Mutational analysis of a minibinder against a Pseudomonas YbaY family lipoprotein

Target sequence: MHNDWYKYLDVEVLYMQRIGLPQGVTVSLDLNDVSQQDVAAKPLASQSVRTNGNVPIHFQLRYDPRVVDADLSYSLTARIELDGLLLFTNTTSYLVTLNGSQAKIMMVLQGSPLGFAAQL

Starting binder sequence: PPPVSDEEVEETLERIERVQGSPSRIAALIFLLAASDLSEEQERRIRRKLEGMKRDTLKRIAVRFLRIPGESVDDKSTAELVMLAMGLFALAQ

Predicted structure:
Amino acid sequence: MHNDWYKYLDVEVLYMQRIGLPQGVTVSLDLNDVSQQDVAAKPLASQSVRTNGNVPIHFQLRYDPRVVDADLSYSLTARIELDGLLLFTNTTSYLVTLNGSQAKIMMVLQGSPLGFAAQL
Amino acid sequence: PPPVSDEEVEETLERIERVQGSPSRIAALIFLLAASDLSEEQERRIRRKLEGMKRDTLKRIAVRFLRIPGESVDDKSTAELVMLAMGLFALAQ
Repeated sequence: MHNDWYKYLDVEVLYMQRIGLPQGVTVSLDLNDVSQQDVAAKPLASQSVRTNGNVPIHFQLRYDPRVVDADLSYSLTARIELDGLLLFTNTTSYLVTLNGSQAKIMMVLQGSPLGFAAQL
Repeated sequence: PPPVSDEEVEETLERIERVQGSPSRIAALIFLLAASDLSEEQERRIRRKLEGMKRDTLKRIAVRFLRIPGESVDDKSTAELVMLAMGLFALAQ
């Protein structure tokens, strides 16, 4: 059953490197209220997929329009992880209005190989 | 982004040797190296160093994270397995 009051935000996430992802990565997308200062706050909407495919990765992020203001901006955070290790994220806040817009998020490879290796 | 330094390459290769028993972490580190802006000399050095890894580890990476059939990996040399690990991440566009 479809609830007609839910809305969807079309989001495409990708990165610039001409390299394919390892199998088993998780790609996740969070929609957040930019006015929040509480780090424990839950995203307004969230979606995650385990992928065996390549970028671009497409999301239809479902959100409840009754708890958002269509004239305000919200932020999107995208992440690509392998076994909990962060490979890509958008390093700057991606702002979006929830008025039927589409989003295209360019993610950035996280850290140098040395910086990533140090996390292990 | 700036090219990766030789020192970063060497330290990352040392970390790969120390990440025992974790094919996913090794695969992630190989991916980060292959995704970096490498010189031809750096690429050759990475390949030669990775060819010193245990063959079984390279086979596990090829099967699990590159989806190479197990039957196909058994006939491949260590050098071929390293090329696959670096080439599949670089070639998959």

The site on the Pseudomonas YbaY family lipoprotein comprised a loop from Gln17 to Gln23, strand residues around Leu82 to Phe88, and the segment from Leu109 onward. The 93-residue binder met this largely hydrophobic surface mainly through helix 2, flanked by helices 1 and 4 and several loops. Every structure and every gain, loss or lack of change described here was computed rather than measured. Each round was compared with the parent sequence, the best design up to that point.

Round 1 combined L32R+L33V+F65Q. In helix 2, Leu32 had packed against target Leu109, Pro113 and Phe116, and Leu33 against Pro113; Phe65 in helix 4 had touched target Leu82 and shared a backbone hydrogen bond with Gln23. The variant was a poorer predicted binder, with no reliable pose. Placing polar groups at hydrophobic contacts may have been costly, but no single mutation could be blamed.

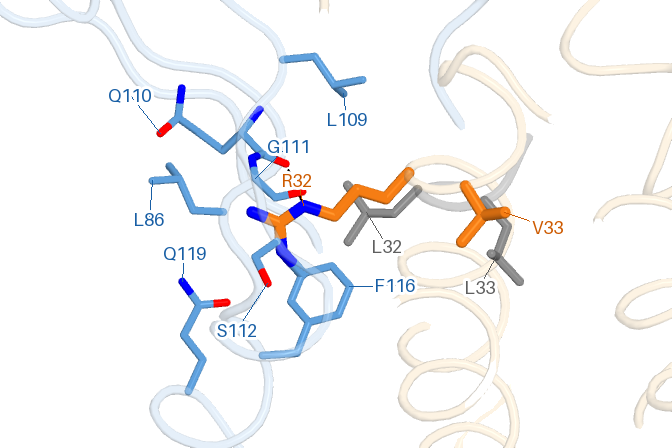
L32R+L33V near target Leu109 and Phe116, with old side chains gray, new ones orange and target residues blue. Dashes in these pictures mark polar contacts in a single prediction; some don't hold up in repeat predictions, and the text doesn't count them.

Round 2 tested F31N, replacing a helix 2 ring that lay against target Ile19, Leu21, Pro22, Leu87 and Phe88. Predicted affinity fell sharply, and the binder could not be placed with confidence. A small, polar asparagine probably could not fill this hydrophobic pocket.

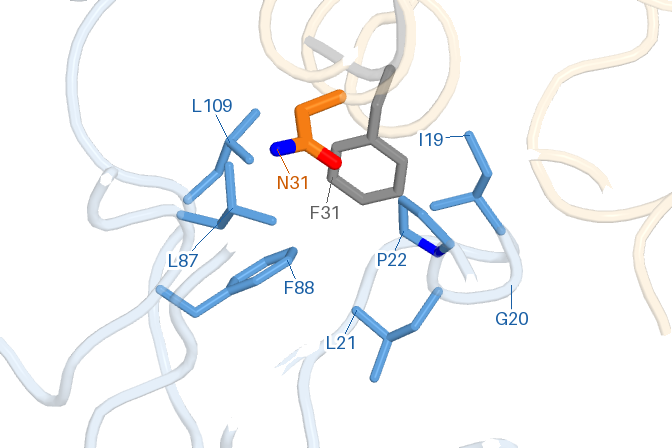
F31N, overlaid on the parent pose, among target Ile19, Leu21, Pro22, Leu87 and Phe88.

In round 3, L33H altered the leucine resting on target Pro113. The modelled interface deteriorated, and the binding geometry became uncertain. Polar histidine may have been a poor match for the nonpolar proline ring.

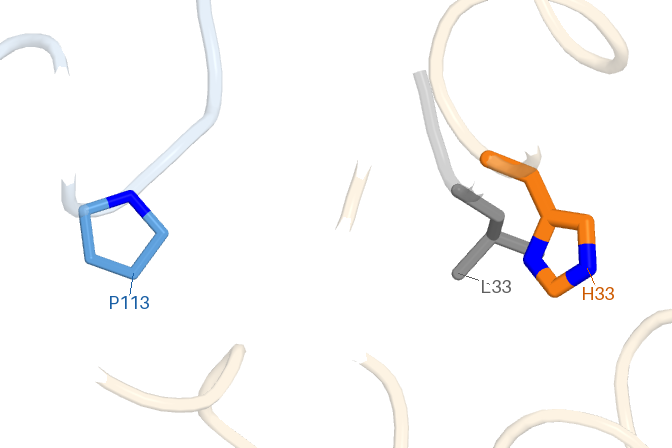
L33H beside target Pro113.

Round 4 introduced S24G+F65Y+M83A. Ser24 in helix 2 had hydrogen-bonded to target Asp83, Phe65 had contacted target Leu82 and Gln23, and binder Met83 in helix 6 had no stable partner. Predicted affinity rose, and the variant became the parent sequence. Gly24 only grazed target Leu82 and Asp83, while Tyr65 preserved the earlier contacts. Binder Ala28 and Leu29 left target Phe116 for Leu85, with Ala28 also reaching Leu82, and binder Arg25 lost target Leu120. Closer seating against the strand leucines may have helped, although the mutations' contributions were not separated.

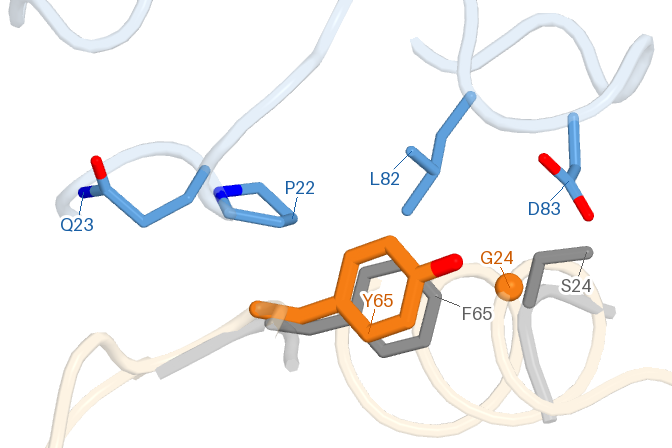
F65Y and S24G with target Pro22, Gln23, Leu82 and Asp83.

Round 5 made V19A at a helix 1 position without persistent target contact. This gave a better predicted binder and was carried forward. Ala19 likewise stayed off the interface, and binder Leu32 lost its contact with target Leu109, so the contacts did not explain the gain.

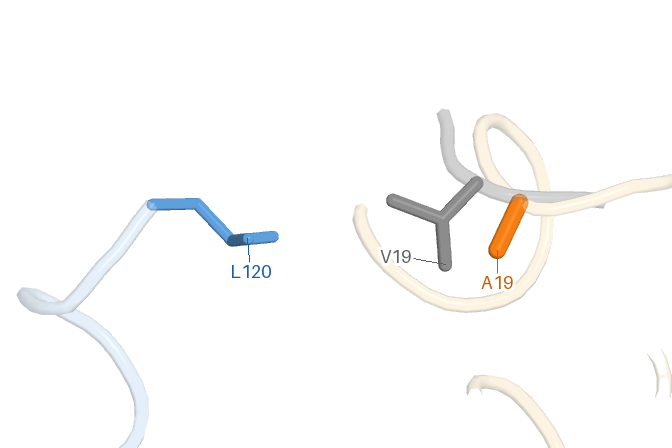
V19A and target Leu120.

In round 6, R25Q replaced a helix 2 arginine that formed a salt bridge and a backbone hydrogen bond with target Asp83 and packed against Leu85. The modelled interface deteriorated markedly. Gln25 touched target Leu85 and Leu120 but lost both bonds to Asp83, and the pose shifted, returning binder Ala28 and Leu29 from the strand leucines to target Phe116. The charge pair had probably helped hold helix 2 in position.

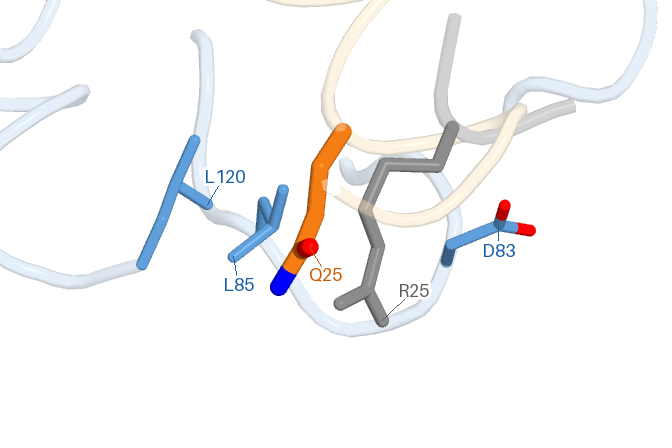
R25Q with target Asp83, Leu85 and Leu120.

Round 7 tested A34P in helix 2, where the alanine just brushed target Ile19. The result was a much poorer predicted binder with no dependable pose. Proline lacks a backbone amide hydrogen and likely distorted the main binding helix.

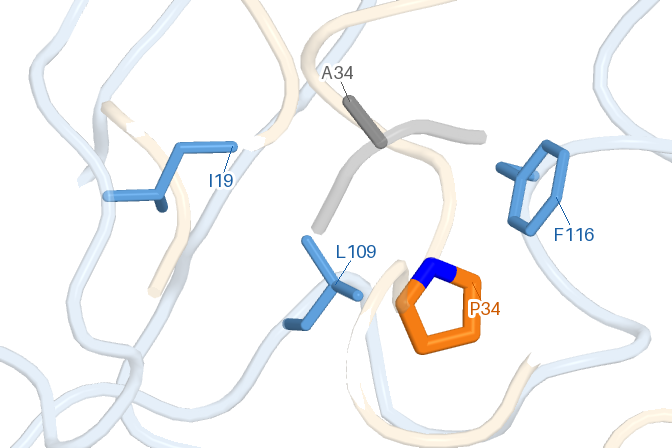
A34P, overlaid on the parent pose, near target Ile19, Leu109 and Phe116.

Round 8 introduced L32Y, at a leucine then packed against target Leu87 and Phe116. Predicted affinity fell. Tyr32 instead lay against target Leu109, Gln110 and Gly111, suggesting that the larger, more polar side chain did not fit the space leucine had occupied.

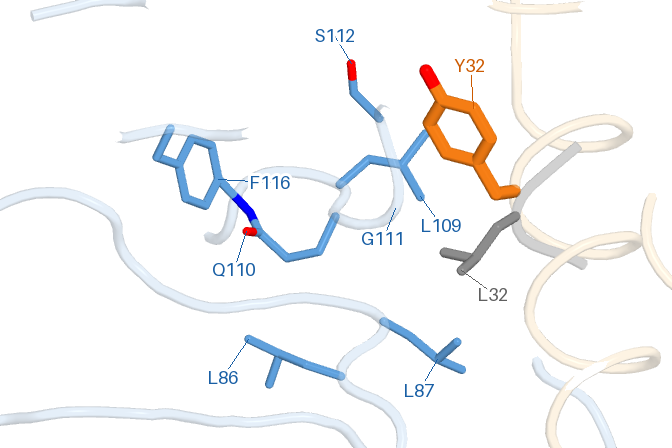
L32Y with target Leu87, Leu109, Gln110, Gly111 and Phe116.

Round 9 combined R15G+F31M+R67I. Arg15 in helix 1 had made marginal contact with target Leu85, Phe116 and Leu120, Phe31 had filled the hydrophobic pocket, and loop residue Arg67 had rested on target Gln23. Predicted affinity dropped steeply, and no trustworthy pose emerged. Loss of the ring was a plausible cause, though this variant could not isolate it.

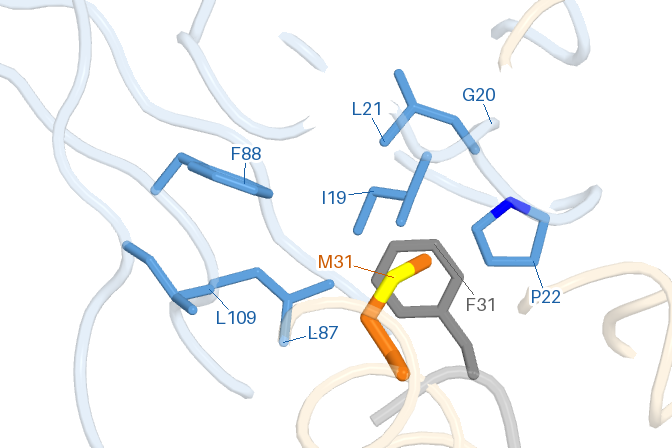
F31M among target Ile19, Leu21, Pro22, Leu87 and Phe88.

Round 10 examined F31M alone, in the same pocket. The variant was again a far poorer predicted binder that could not be reliably positioned, so this mutation sufficed for a large loss. Because methionine is also nonpolar, the pocket probably favored the ring's size and flat shape as well as its hydrophobicity.

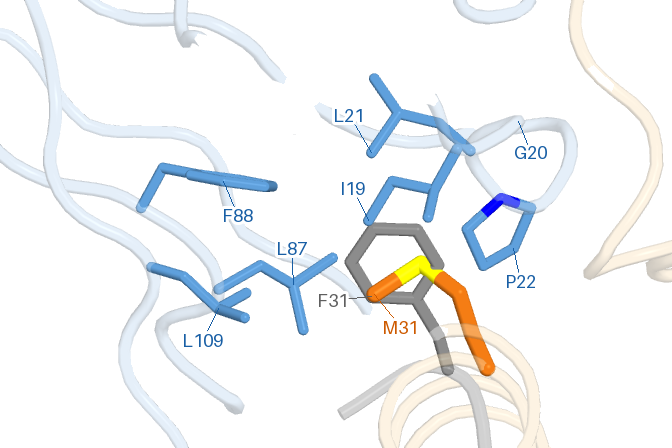
F31M with target Ile19 to Pro22, Leu87 and Phe88.

Round 11 brought together F31L+L50Y+F89R. Besides the pocket residue Phe31, these replaced Leu50 in helix 3, which had no lasting target contact, and loop residue Phe89, which packed against target Ile19 and Pro22 and shared a backbone hydrogen bond with Gly20. The modelled interface deteriorated severely, leaving the pose unresolved. Removing both rings from the same target loop was a likely cause, but their effects were confounded.

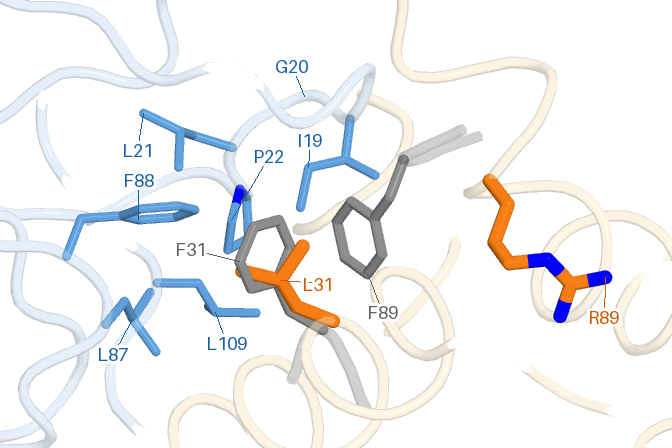
F31L and F89R near target Ile19, Gly20, Pro22 and Phe88.

In round 12, R15W changed the arginine that skimmed target Leu85, Phe116 and Leu120. Predicted affinity fell substantially. Trp15 packed against target Ala117 and Leu120, but binder Arg25 lost its backbone hydrogen bond to target Asp83. The bulky indole may have gained peripheral contact at the expense of helix 2 placement.

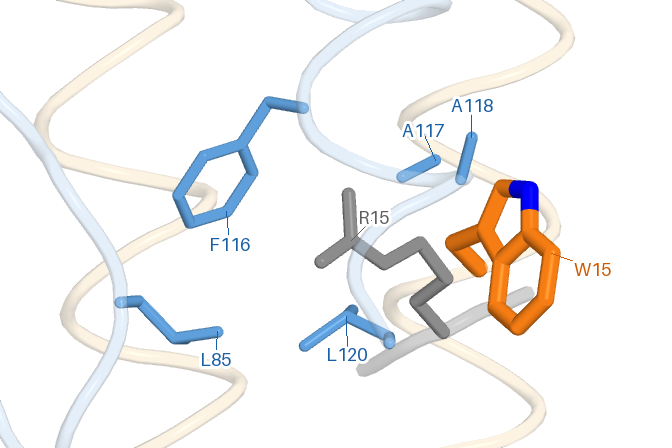
R15W with target Leu85, Phe116, Ala117 and Leu120.

Round 13 tested E8Y in helix 1, where the glutamate lay against target Pro113 and Leu114. The modelled interface improved greatly, and this variant became the parent sequence. Tyr8 packed on target Gly111 and hydrogen-bonded to its backbone. Glycine leaves the main chain accessible, which probably suited a flat ring bearing a hydroxyl group.

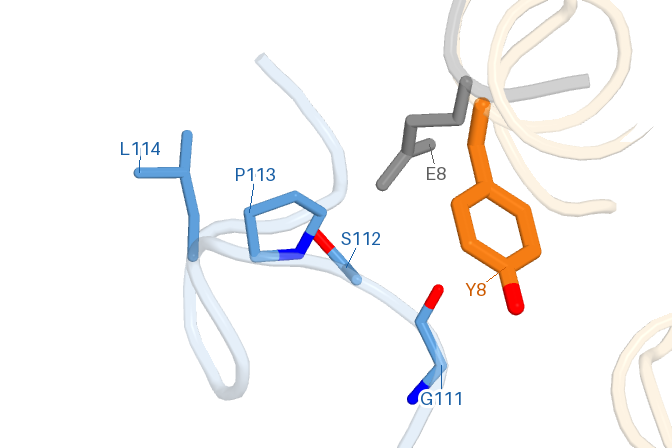
E8Y with target Gly111, Ser112, Pro113 and Leu114.

Round 14 combined L29F+L32Y+V82A. Leu29 and Leu32 had both touched target Leu85, Leu32 had also reached Leu87, and binder Val82 in helix 6 had no consistent partner. The variant was a poorer predicted binder. Phe29 retained target Leu85, while Tyr32 left it, packing against Leu87, Gln110 and Gly111 and hydrogen-bonding to the Leu86 backbone. Binder Phe31 gained target Leu109, but the Arg25 backbone bond to target Asp83 and the Ala28 contact with target Leu82 disappeared, suggesting less favorable seating of helix 2.

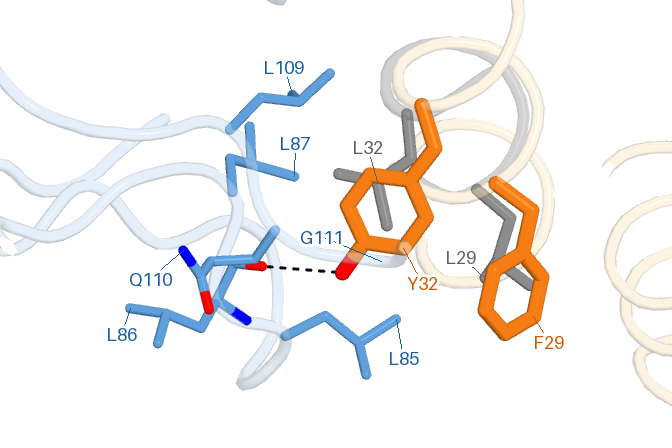
L32Y and L29F with target Leu85, Leu86, Leu87, Gln110 and Gly111.

Round 15 isolated L32Y, replacing the leucine against target Leu85 and Leu87. Predicted affinity declined sharply. Tyr32 made the same contacts as in round 14, and binder Arg25 again lost its backbone bond to target Asp83. Neither the new hydrogen bond nor added contacts from binder Tyr8 to target Pro113 and binder Phe31 to target Leu109 appeared to offset this. The companion mutations in round 14 may have softened the penalty.

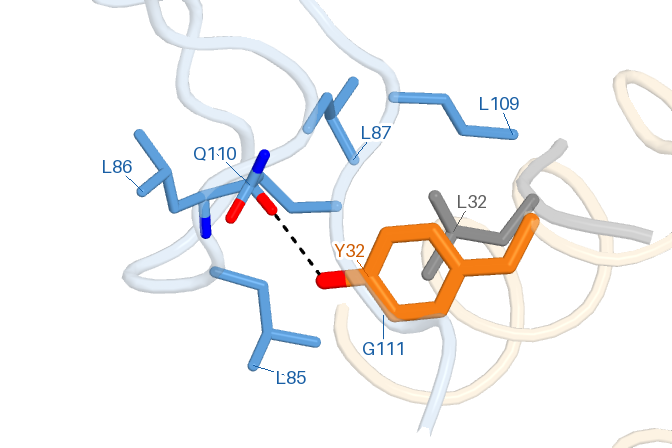
L32Y with target Leu85, Leu86, Leu87, Leu109 and Gly111.

Round 16 introduced Y8F+A35L+L66Y. Tyr8 had bonded to target Gly111, Ala35 in helix 2 had packed against target Ile19 and Leu109, and Leu66 in helix 4 had grazed target Gln23. The modelled interface deteriorated. In a shifted pose, Phe8 lay on target Leu114 without the hydrogen bond, Leu35 met target Gln17 and Phe88, and Tyr66 lightly touched target Pro22. Either the missing hydroxyl or crowding at position 35 could have contributed.

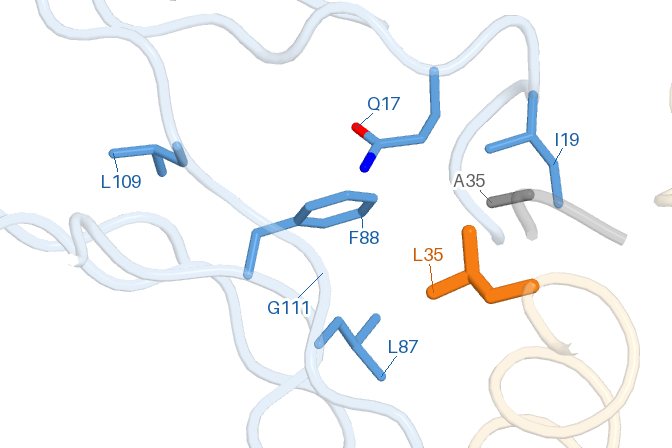
A35L with target Gln17, Ile19, Phe88 and Leu109.

In round 17, Y8I replaced the tyrosine engaging target Gly111. A much poorer predicted binder resulted. Ile8 packed against target Ser112 and lost the Gly111 interactions, consistent with a preference for the reach and hydroxyl group of tyrosine.

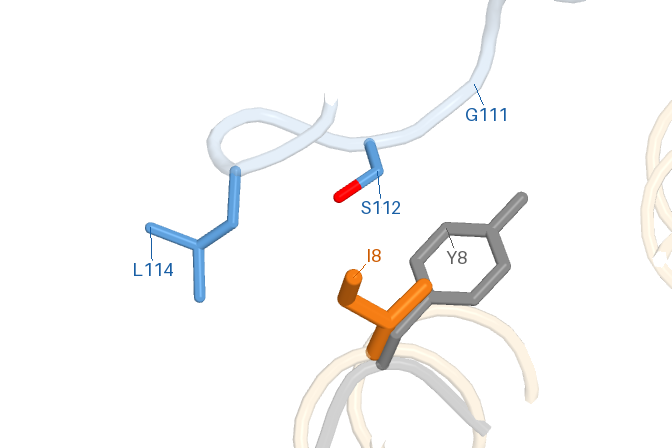
Y8I with target Gly111, Ser112 and Leu114.

Round 18 tested K54S at a binder loop position with no sustained target contact. Predicted affinity was essentially unchanged, and the parent sequence was retained. Ser54 also stayed clear of the target, which probably explained the neutral result.

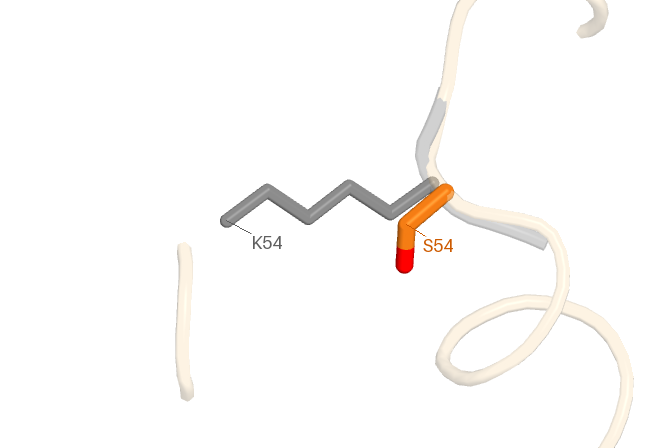
K54S, with no target residue close enough to be shown.

The best design overall came from round 13 and carried E8Y+V19A+S24G+F65Y+M83A. It was a far better predicted binder than the starting design, with a confidently modelled interface.

Final binder sequence: PPPVSDEYVEETLERIERAQGSPGRIAALIFLLAASDLSEEQERRIRRKLEGMKRDTLKRIAVRYLRIPGESVDDKSTAELVALAMGLFALAQ

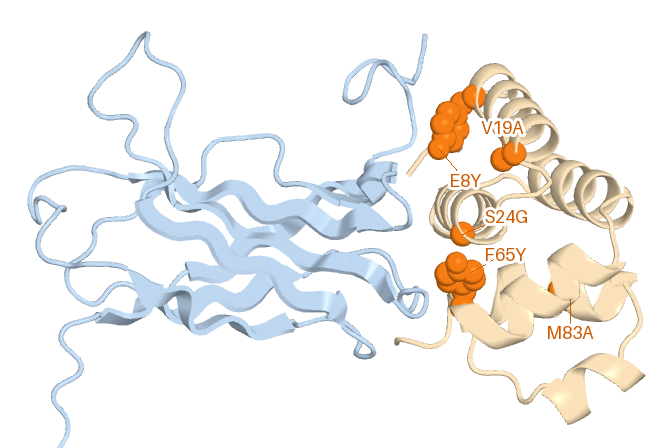
The final complex, with the target pale blue, the binder pale orange and side chains that differ from the start as orange spheres.

For this target, the predictions favored phenylalanine at binder position 31, in the pocket formed by target Ile19, Leu21, Pro22, Leu87 and Phe88. They also favored tyrosine at position 8 to engage the target Gly111 backbone, arginine at 25 beside target Asp83, and leucine at 32 against target Leu85 and Leu87. Binder Ala28, Leu29 and Ala35 supplied compact nonpolar packing, while Tyr65, Arg67 and Phe89 held the target loop from Ile19 to Gln23, with Arg67 also bonding to the target Asn52 backbone. These supporting positions were not tested individually.

The predictions disfavored nonaromatic residues at binder position 31, isoleucine at 8, glutamine at 25, tyrosine at 32, histidine at 33, tryptophan at 15 and proline within helix 2. Added bulk tended to lower predicted affinity when it disturbed the contact between binder Arg25 and target Asp83, even where it created new interactions.